Recognition of a tail assembly chaperone by a minibinder

The surface that this 63-residue minibinder covers on its target, a tail assembly chaperone, is mostly helical. It combines a patch of aromatic and aliphatic side chains with arginines and several acidic residues.

Target sequence: MTNTVKSVASLKSLLVPSKEVEADFPGFPGFKVKLSFLARETLVNIRKKATKVSFKSRQGMVEELNDDAFLEMYVQHAIKGWSGLKIAYLELLAPIDISGQDLEAELEYSAENALFLMKNSKEFDSWVSEQVGDLGNFQTSSAKK

Starting binder sequence: SEERERAEREILEAYREALRNGMTIGKARRRLQLAAVEFGLEEVLDVNSPVYREIKKIEEENQ

Computed backbone of the complex, before any changes:
């Protein structure tokens, strides 16, 4: 079978849109997170937008990464949704007081809530960053794992 | 190549130092991703790569 794409003028026309996958967050039954792979171009762009260039008289031109701005944009690209995040789980993920809350309720996904968890839960932060950095999690063949 | 191997060692040492200095694993991972992109070494973050195995060892040592 010879289905080559030799008539394609540009590799850009073959780019697959950023793929999203749904992954189970370990240790929290039913909590599923929708993740998107952070491609090279996206990471470079985020770094550039979050980098401040300044002049210091004894050091010359200095580039400094604004960690908060970087994280915010990182999360916006990496986390696209979730389901099954029970309010009861929040106490186990971060130092959050859930007294007075409806423990049977689920926390809805929002960009603000995702950023909050990334800033305040070491477990959520490390897991997300590990997942979206591994291209294998977002390839077609990953379903066989 | 010698240059690629040196870059891999520099990335690993920077990661180890970041964790020893108290940086969270998540933040250190994001900086590792940036360094890999800057050196053209994104494949080292594949879970099957030898460098990734070293990354996991460094994380375990720091827990």
């Amino acid at each position: 079978m010879t289905n080559t794409v030799k008539s394609v003028a540009s590799l850009k026309s073959l780019l697959v849109p950023s793929k999203e996958v749904e992954a189970d967050f370990p240790g929290f039954p039913g909590f599923k997170v929708k993740l998107s792979f952070l491609a090279r171009e996206t990471l470079v762009n985020i770094r550039k937008k979050a980098t401040k260039v300044s002049f210091k008289s004894r050091q010359g031109m200095v580039e400094e990464l604004n960690d908060d701005a970087f994280l915010e944009m990182y999360v916006q690209h990496a986390i696209k949704g979730w389901s099954g995040l029970k309010i009861a789980y929040l106490e186990l993920l971060a130092p959050i007081d859930i007294s007075g809350q409806d423990l049977e309720a689920e926390l809805e996904y929002s960009a603000e809530n995702a950023l909050f968890l990334m800033k305040n839960s070491k477990e959520f932060d490390s897991w997300v960053s590990e997942q979206v950095g591994d291209l294998g999690n977002f390839q077609t063949s990953s379903a066989k794992k | 190549s010698e240059e690629r191997e040196r870059a891999e060692r520099e990335i690993l040492e920077a990661y180890r130092e970041a964790l020893r200095n108290g940086m969270t694993i998540g933040k250190a991972r994001r900086r590792l991703q940036l360094a890999a992109v800057e050196f053209g070494l994104e494949e080292v973050l594949d879970v099957n790569s030898p460098v990734y195995r070293e990354i996991k060892k460094i994380e375990e040592e720091n827990q």

At the start, the binder's second helix lies against target L43, F70, L71 and Y74. Binder glutamates pair with target R40 and R47, while its basic residues meet target D67, D125 and E130. All structures and binding outcomes here are computed, not measured. Each round alters the template, meaning the best binder so far.

Round 1 tries Q33Y in the second helix, where the glutamine rests against target Y74 and hydrogen bonds to it. Grafting Q33Y onto the template is predicted to loosen its grip greatly. The variant has no reliable pose, so its contacts are unknown, but a rigid ring may be too bulky for a site that suits a slender amide. Q33 stays.

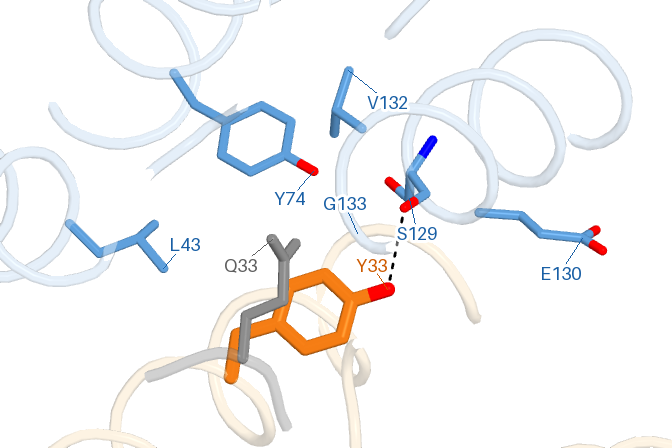
Q33Y near target L43, Y74 and S129, with the old side chain in gray, the new one in orange and target residues in blue. The close-ups each come from a single predicted structure, whose polar contacts are dashed; the text follows the consensus of the predictions, so the two can differ.

Round 2 makes E38D+V47A. Binder E38, in the second helix, forms a salt bridge with target R47, and binder V47, in a loop, touches target D134. Per the model, the pair probably enhances recognition. The shorter D38 keeps the bridge and A47 makes a backbone hydrogen bond to target D134, although binder K27 loses its packing against target D67. A smaller side chain may let the loop approach more closely, but neither change is tested alone. Both enter the template.

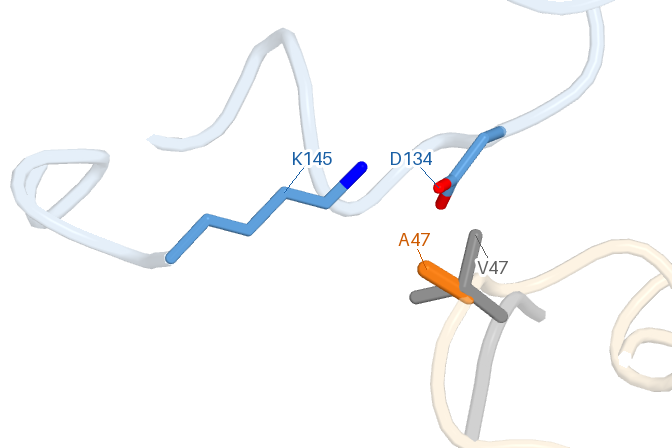
V47A beside target D134 and K145.

Round 3 changes adjacent arginines of the second helix, R29Y+R30H. R29 pairs with target E130. R30 lies across target F70, L71 and Y74, forms a salt bridge with target D125 and hydrogen bonds to target S129. The predicted effect on affinity is strongly detrimental, and the pair is dropped. No dependable pose emerges. Histidine, shorter and mostly neutral, probably cannot span both the hydrophobic patch and the acid, though this round cannot separate the changes.

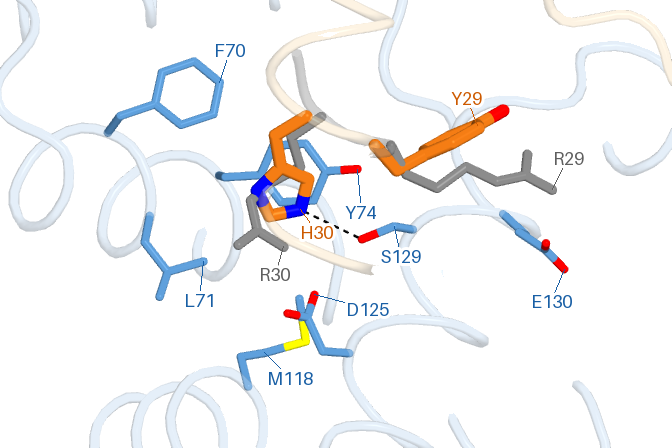
R29Y+R30H with target F70, L71, Y74, D125, S129 and E130.

Round 4 makes A47L at the loop alanine that has a backbone hydrogen bond to target D134. Against the template, the variant is computed to bind worse. Leucine presses against target D134 and the hydrogen bond is gone, much as with the original valine. Bulk here seems to hold the backbone away from its partner, and alanine remains.

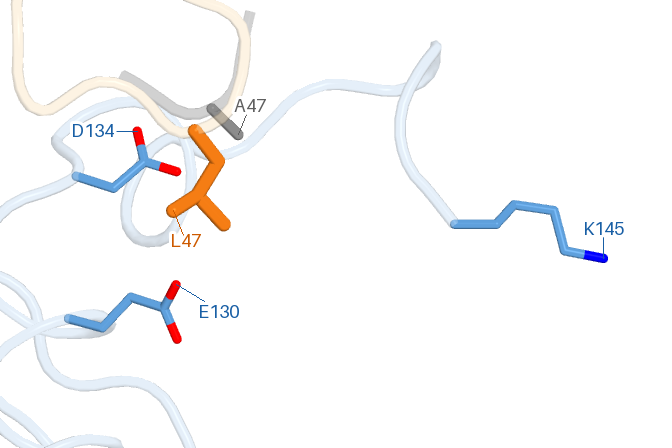
A47L near target E130, D134 and K145.

Round 5 takes R29Y alone, replacing the arginine that lies against target E130 and pairs with its charge. With R29Y, the binder is expected to bind about as tightly. The tyrosine rests on target S129 and E130, perhaps making up in surface contact for the lost salt bridge. This points to R30H as the likelier cause of the loss in round 3. The template keeps R29.

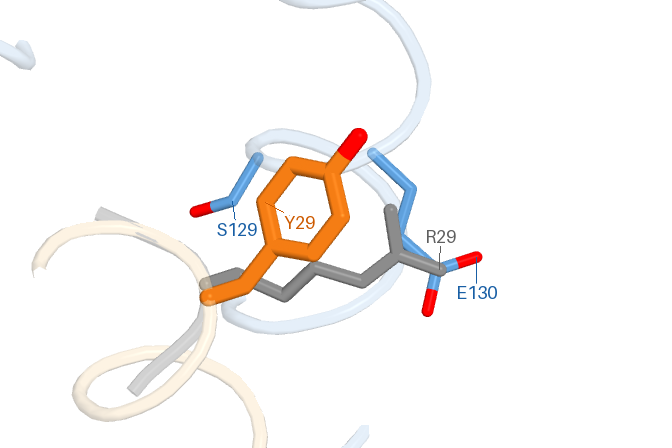
R29Y beside target S129 and E130.

Round 6 combines L34M+E42N. Binder L34, in the second helix, sits against target R47 and F70, while E42, in the third, forms a salt bridge with target R40. Swapping in the pair gives a much weaker binder in the model, with no trustworthy placement. Asparagine removes a complementary charge, and flexible methionine may fill the leucine's space less well. Either could be responsible, and neither is kept.

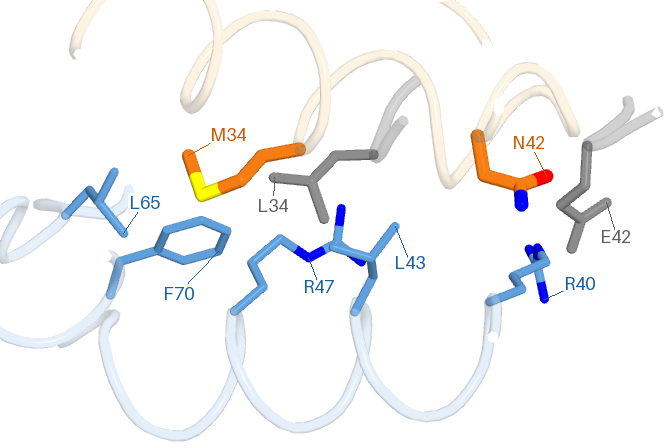
L34M+E42N among target R40, L43, R47, L65 and F70.

Round 7 makes T24N+Q33Y. The loop residue T24 only grazes target K122 and D125, whereas Q33 in this template hydrogen bonds to target Y74 and to the backbone of target S129. Grafted onto the template, these changes sharply weaken its predicted grip and are discarded. The pose is uncertain. Q33Y, given round 1, could account for the loss, so little is learned about T24N.

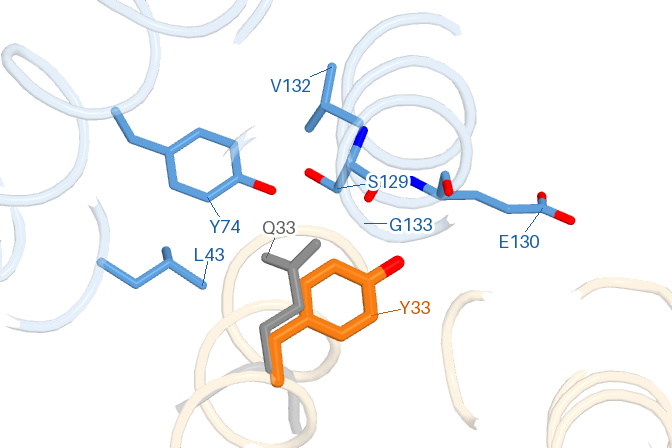
Q33Y laid onto the template's pose, near target L43, Y74 and S129.

Round 8 tests R29F+Q33M, replacing the binder's partners for target E130 and Y74 respectively. According to the model, recognition is probably severely impaired, and the template stands. The variant cannot be placed with confidence. Since position 29 accepts tyrosine, suspicion falls on Q33M: methionine is about as long as glutamine but lacks its hydrogen-bonding amide.

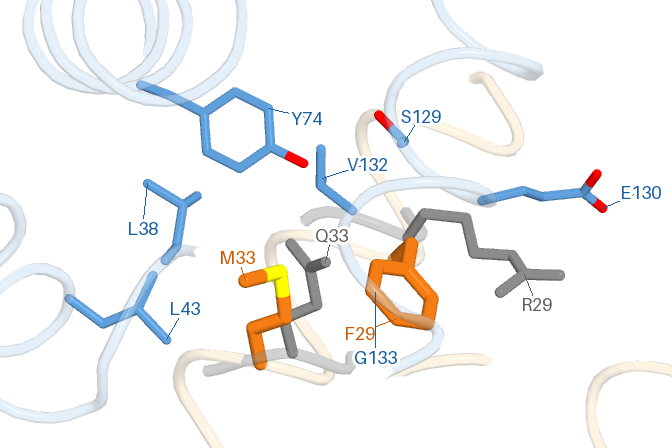
R29F+Q33M with target L43, Y74, S129 and E130.

Round 9 introduces R30Y+V37E. R30 reaches over the target's hydrophobic patch to D125, and V37, further along the same binder helix, meets target R40 through packing and a backbone hydrogen bond. The expected effect on affinity is a large loss, so neither change is retained. No reliable pose shows why. Glutamate might seem to suit a neighbouring arginine, but tyrosine cannot reproduce the salt bridge of R30, and their separate effects are unknown.

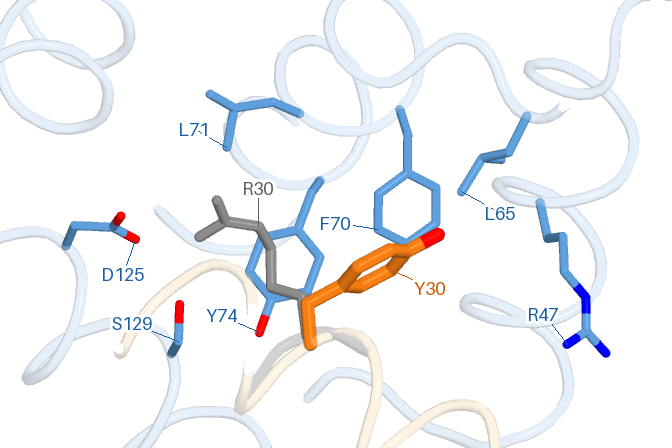
R30Y laid onto the template's pose, among target F70, L71, Y74, D125 and S129.

Round 10 makes D38T+E42K at the binder acids that pair with target R47 and R40 respectively. Compared with the template, predicted binding is far worse, and the variant is set aside. Its pose is unresolved, but electrostatics offers a likely reason: one target arginine loses its countercharge and the other would face a lysine.

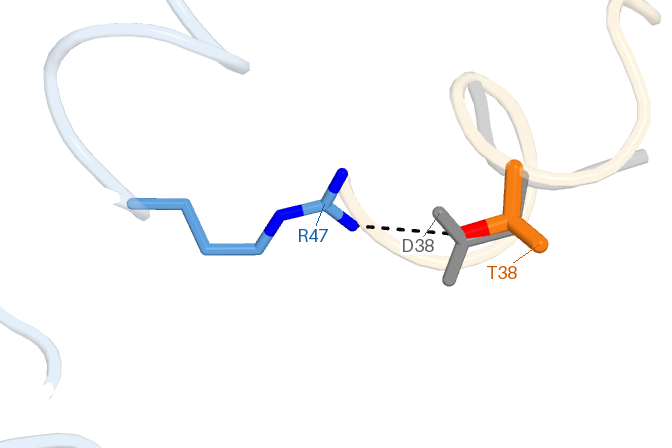
D38T beside target R47.

Round 11 tries G26H+E42R. G26, in the second helix, lightly brushes target D125, S126 and S129, and E42 pairs with target R40. With these changes the binder is expected to bind much less tightly, and no convincing complex forms in the model. Histidine may crowd the target helix where glycine leaves room, and arginine may repel target R40. The template is unchanged.

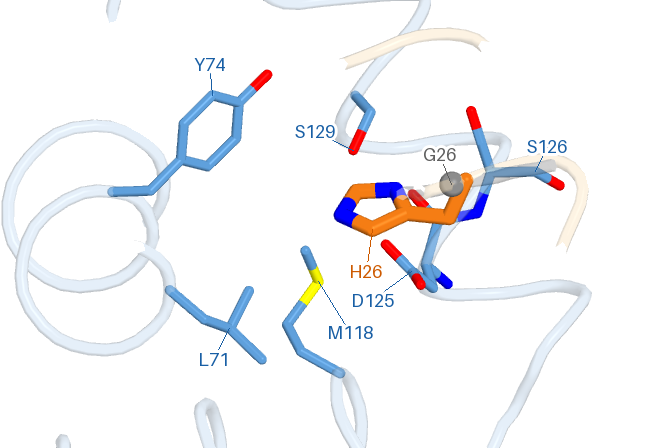
G26H laid onto the template's pose, near target D125, S126 and S129.

Round 12 puts prolines at loop positions, G40P+D46P. Binder G40 makes only glancing contact with target R40, and D46 sits near the like charge of target D134. After the swap the binder is predicted to be far weaker, with no settled pose, and both changes are rejected. Proline restricts the backbone and removes its amide hydrogen, so distorted loops could outweigh any relief of repulsion.

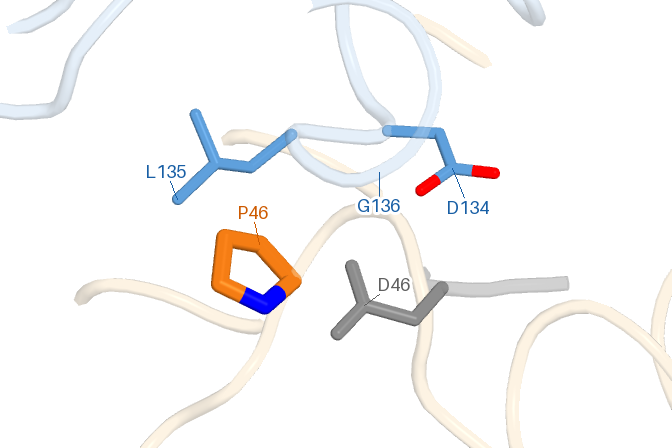
D46P laid onto the template's pose, beside target D134, L135 and G136.

Round 13 makes A18R in the first helix, where the alanine has no lasting contact with the target. Adding A18R to the template improves its predicted grip. The arginine makes no lasting contact either, so the interface does not explain the gain. An effect on helix stability or overall charge is conceivable. A18R is carried forward.

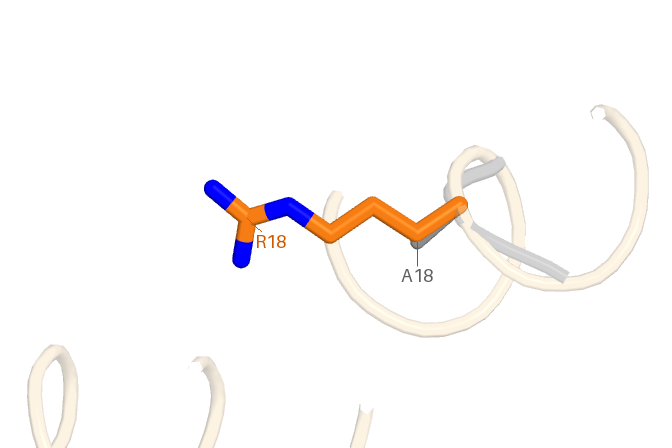
A18R, with no target residue close enough to be drawn.

Round 14 tests R29K+R31M, at second-helix arginines that form salt bridges with target E130 and D67 respectively. Per the model, recognition probably stays about the same. K29 preserves its bridge, while M31 disengages. Binder Q33 trades packing on target Y74 for a hydrogen bond to the backbone of target S129, binder V37 loses touch with target L43, and binder E59 comes near the like charge of target E130. The R31 bridge appears dispensable in this setting. The template stays as it is.

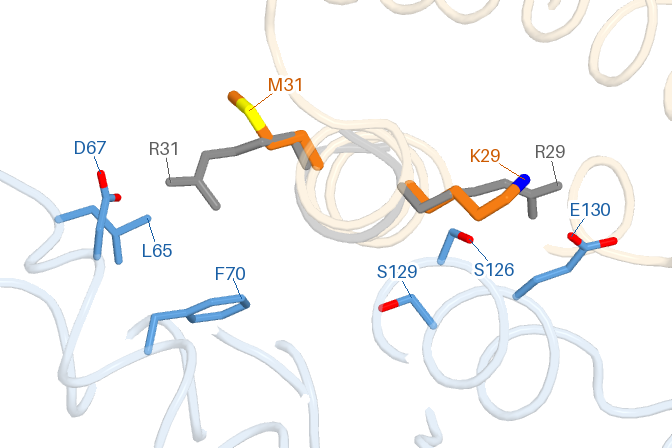
R29K+R31M with target L65, D67, S129 and E130.

Round 15 makes L34G+L45V. L34 nestles against target R47 and F70, while L45, in the third helix, just reaches target G133 and D134. The computed effect on affinity is highly detrimental, and the pair is dropped. With no reliable pose, the cause is an inference: glycine both removes a hydrophobic contact and tends to destabilize a helix, though L45V may contribute.

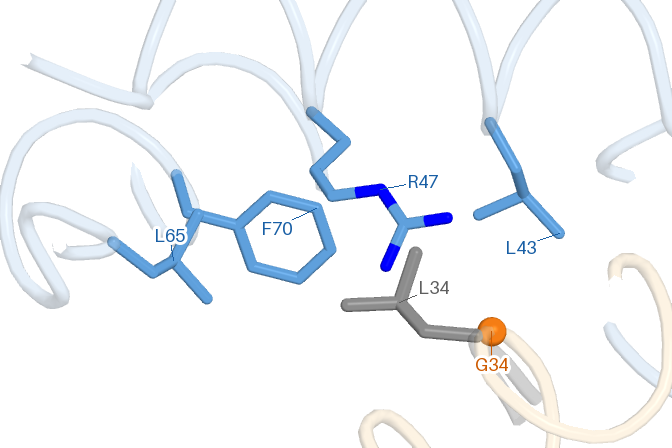
L34G laid onto the template's pose, among target L43, R47, L65 and F70.

Round 16 changes the loop residues D46S+S49H. D46 holds its negative charge close to target D134, and S49 has no persistent contact. Relative to the template, the variant is predicted to bind better, and both changes are adopted. S46 now hydrogen bonds to target D134, while H49 remains unengaged. Exchanging repulsion for a hydrogen bond is a plausible explanation, although D46S is not tested alone.

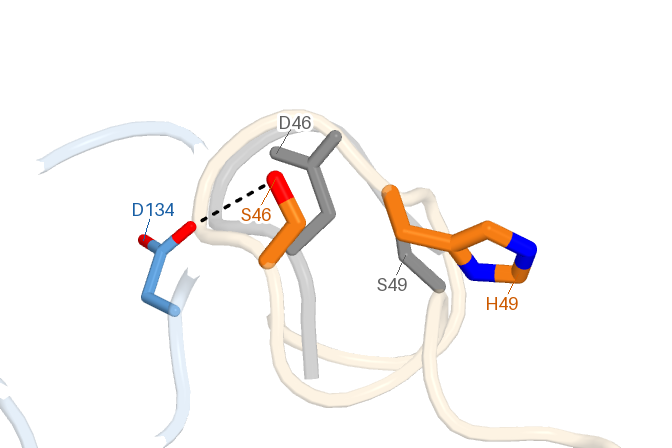
D46S+S49H with target D134.

Round 17 tries I25P+Y52M. I25, early in the second helix, leans on target S126, and Y52, in the fourth, hydrogen bonds to target E130. With this pair the binder is expected to bind less tightly. P25 scarcely reaches target S126, and M52 makes no stable contact. Binder R29 and Q33 gain contacts with target S129, but Q33 stops packing against target Y74 and binder S46 loses its bond to target D134. The losses presumably outweigh the gains, and neither change is kept.

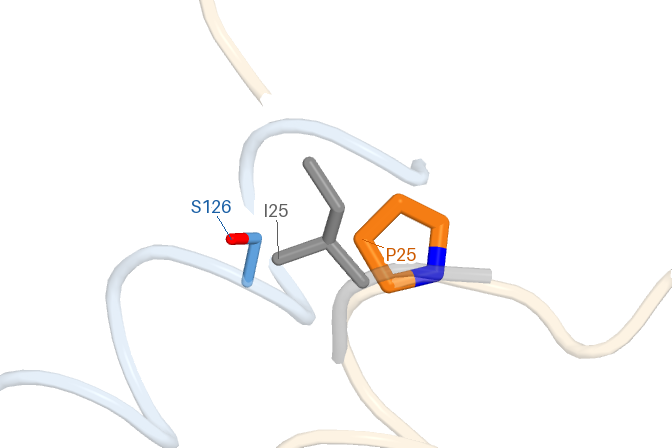
I25P beside target S126.

Round 18 makes E54A+K57E at fourth-helix positions that have no regular contact with the target. With these swapped in, the design is predicted to bind much like the template. The new residues also stay clear of the target, which probably explains the indifference, and they are not adopted.

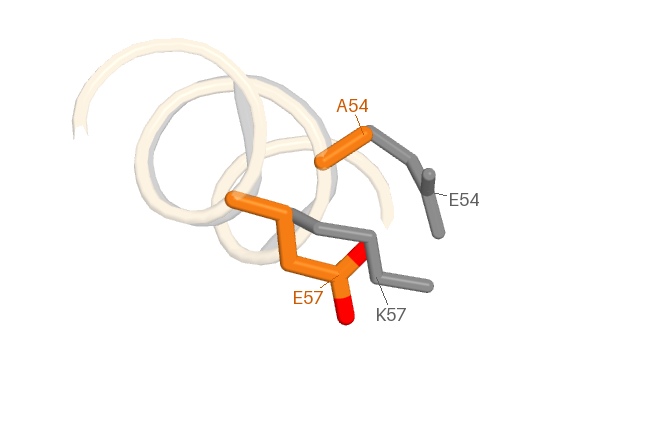
E54A+K57E, with no target residue close enough to be drawn.

The best design is the template from round 16, which carries A18R+E38D+D46S+V47A+S49H. It is predicted to bind far better than the starting binder, and its interface is modelled with confidence.

Final binder sequence: SEERERAEREILEAYRERLRNGMTIGKARRRLQLAAVDFGLEEVLSANHPVYREIKKIEEENQ

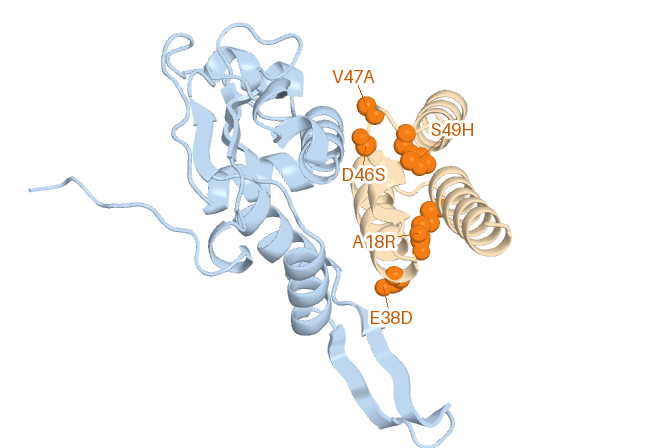
The whole final complex, with the target in pale blue, the binder in pale orange and the side chains that differ from the start as orange spheres.

The predictions favor a second helix that combines hydrophobic packing with well-placed polar groups. Binder R30 crosses target F70, L71 and Y74 to reach D125, binder Q33 offers an amide to target Y74, and binder L34 and V37 cover target F70 and L43. Acids at binder positions 38 and 42 answer target R47 and R40. Among these positions, only 33 is probed by a lone change, so the case for the others rests on contacts and paired changes.

Near target D134, the predictions favor small, uncharged binder residues, serine at 46 and alanine at 47. They also support keeping binder I25 and Y52 against target S126 and E130, and prefer arginine at 18 for reasons the contacts do not reveal. Binder positions 29, 31, 54 and 57 show some latitude. The changes to avoid are tyrosine at 33 and leucine at 47 and, on the evidence of pairs, replacing R30 or L34, removing or reversing the acids that face the target's arginines, adding bulk at 26, and placing proline in or beside the interface.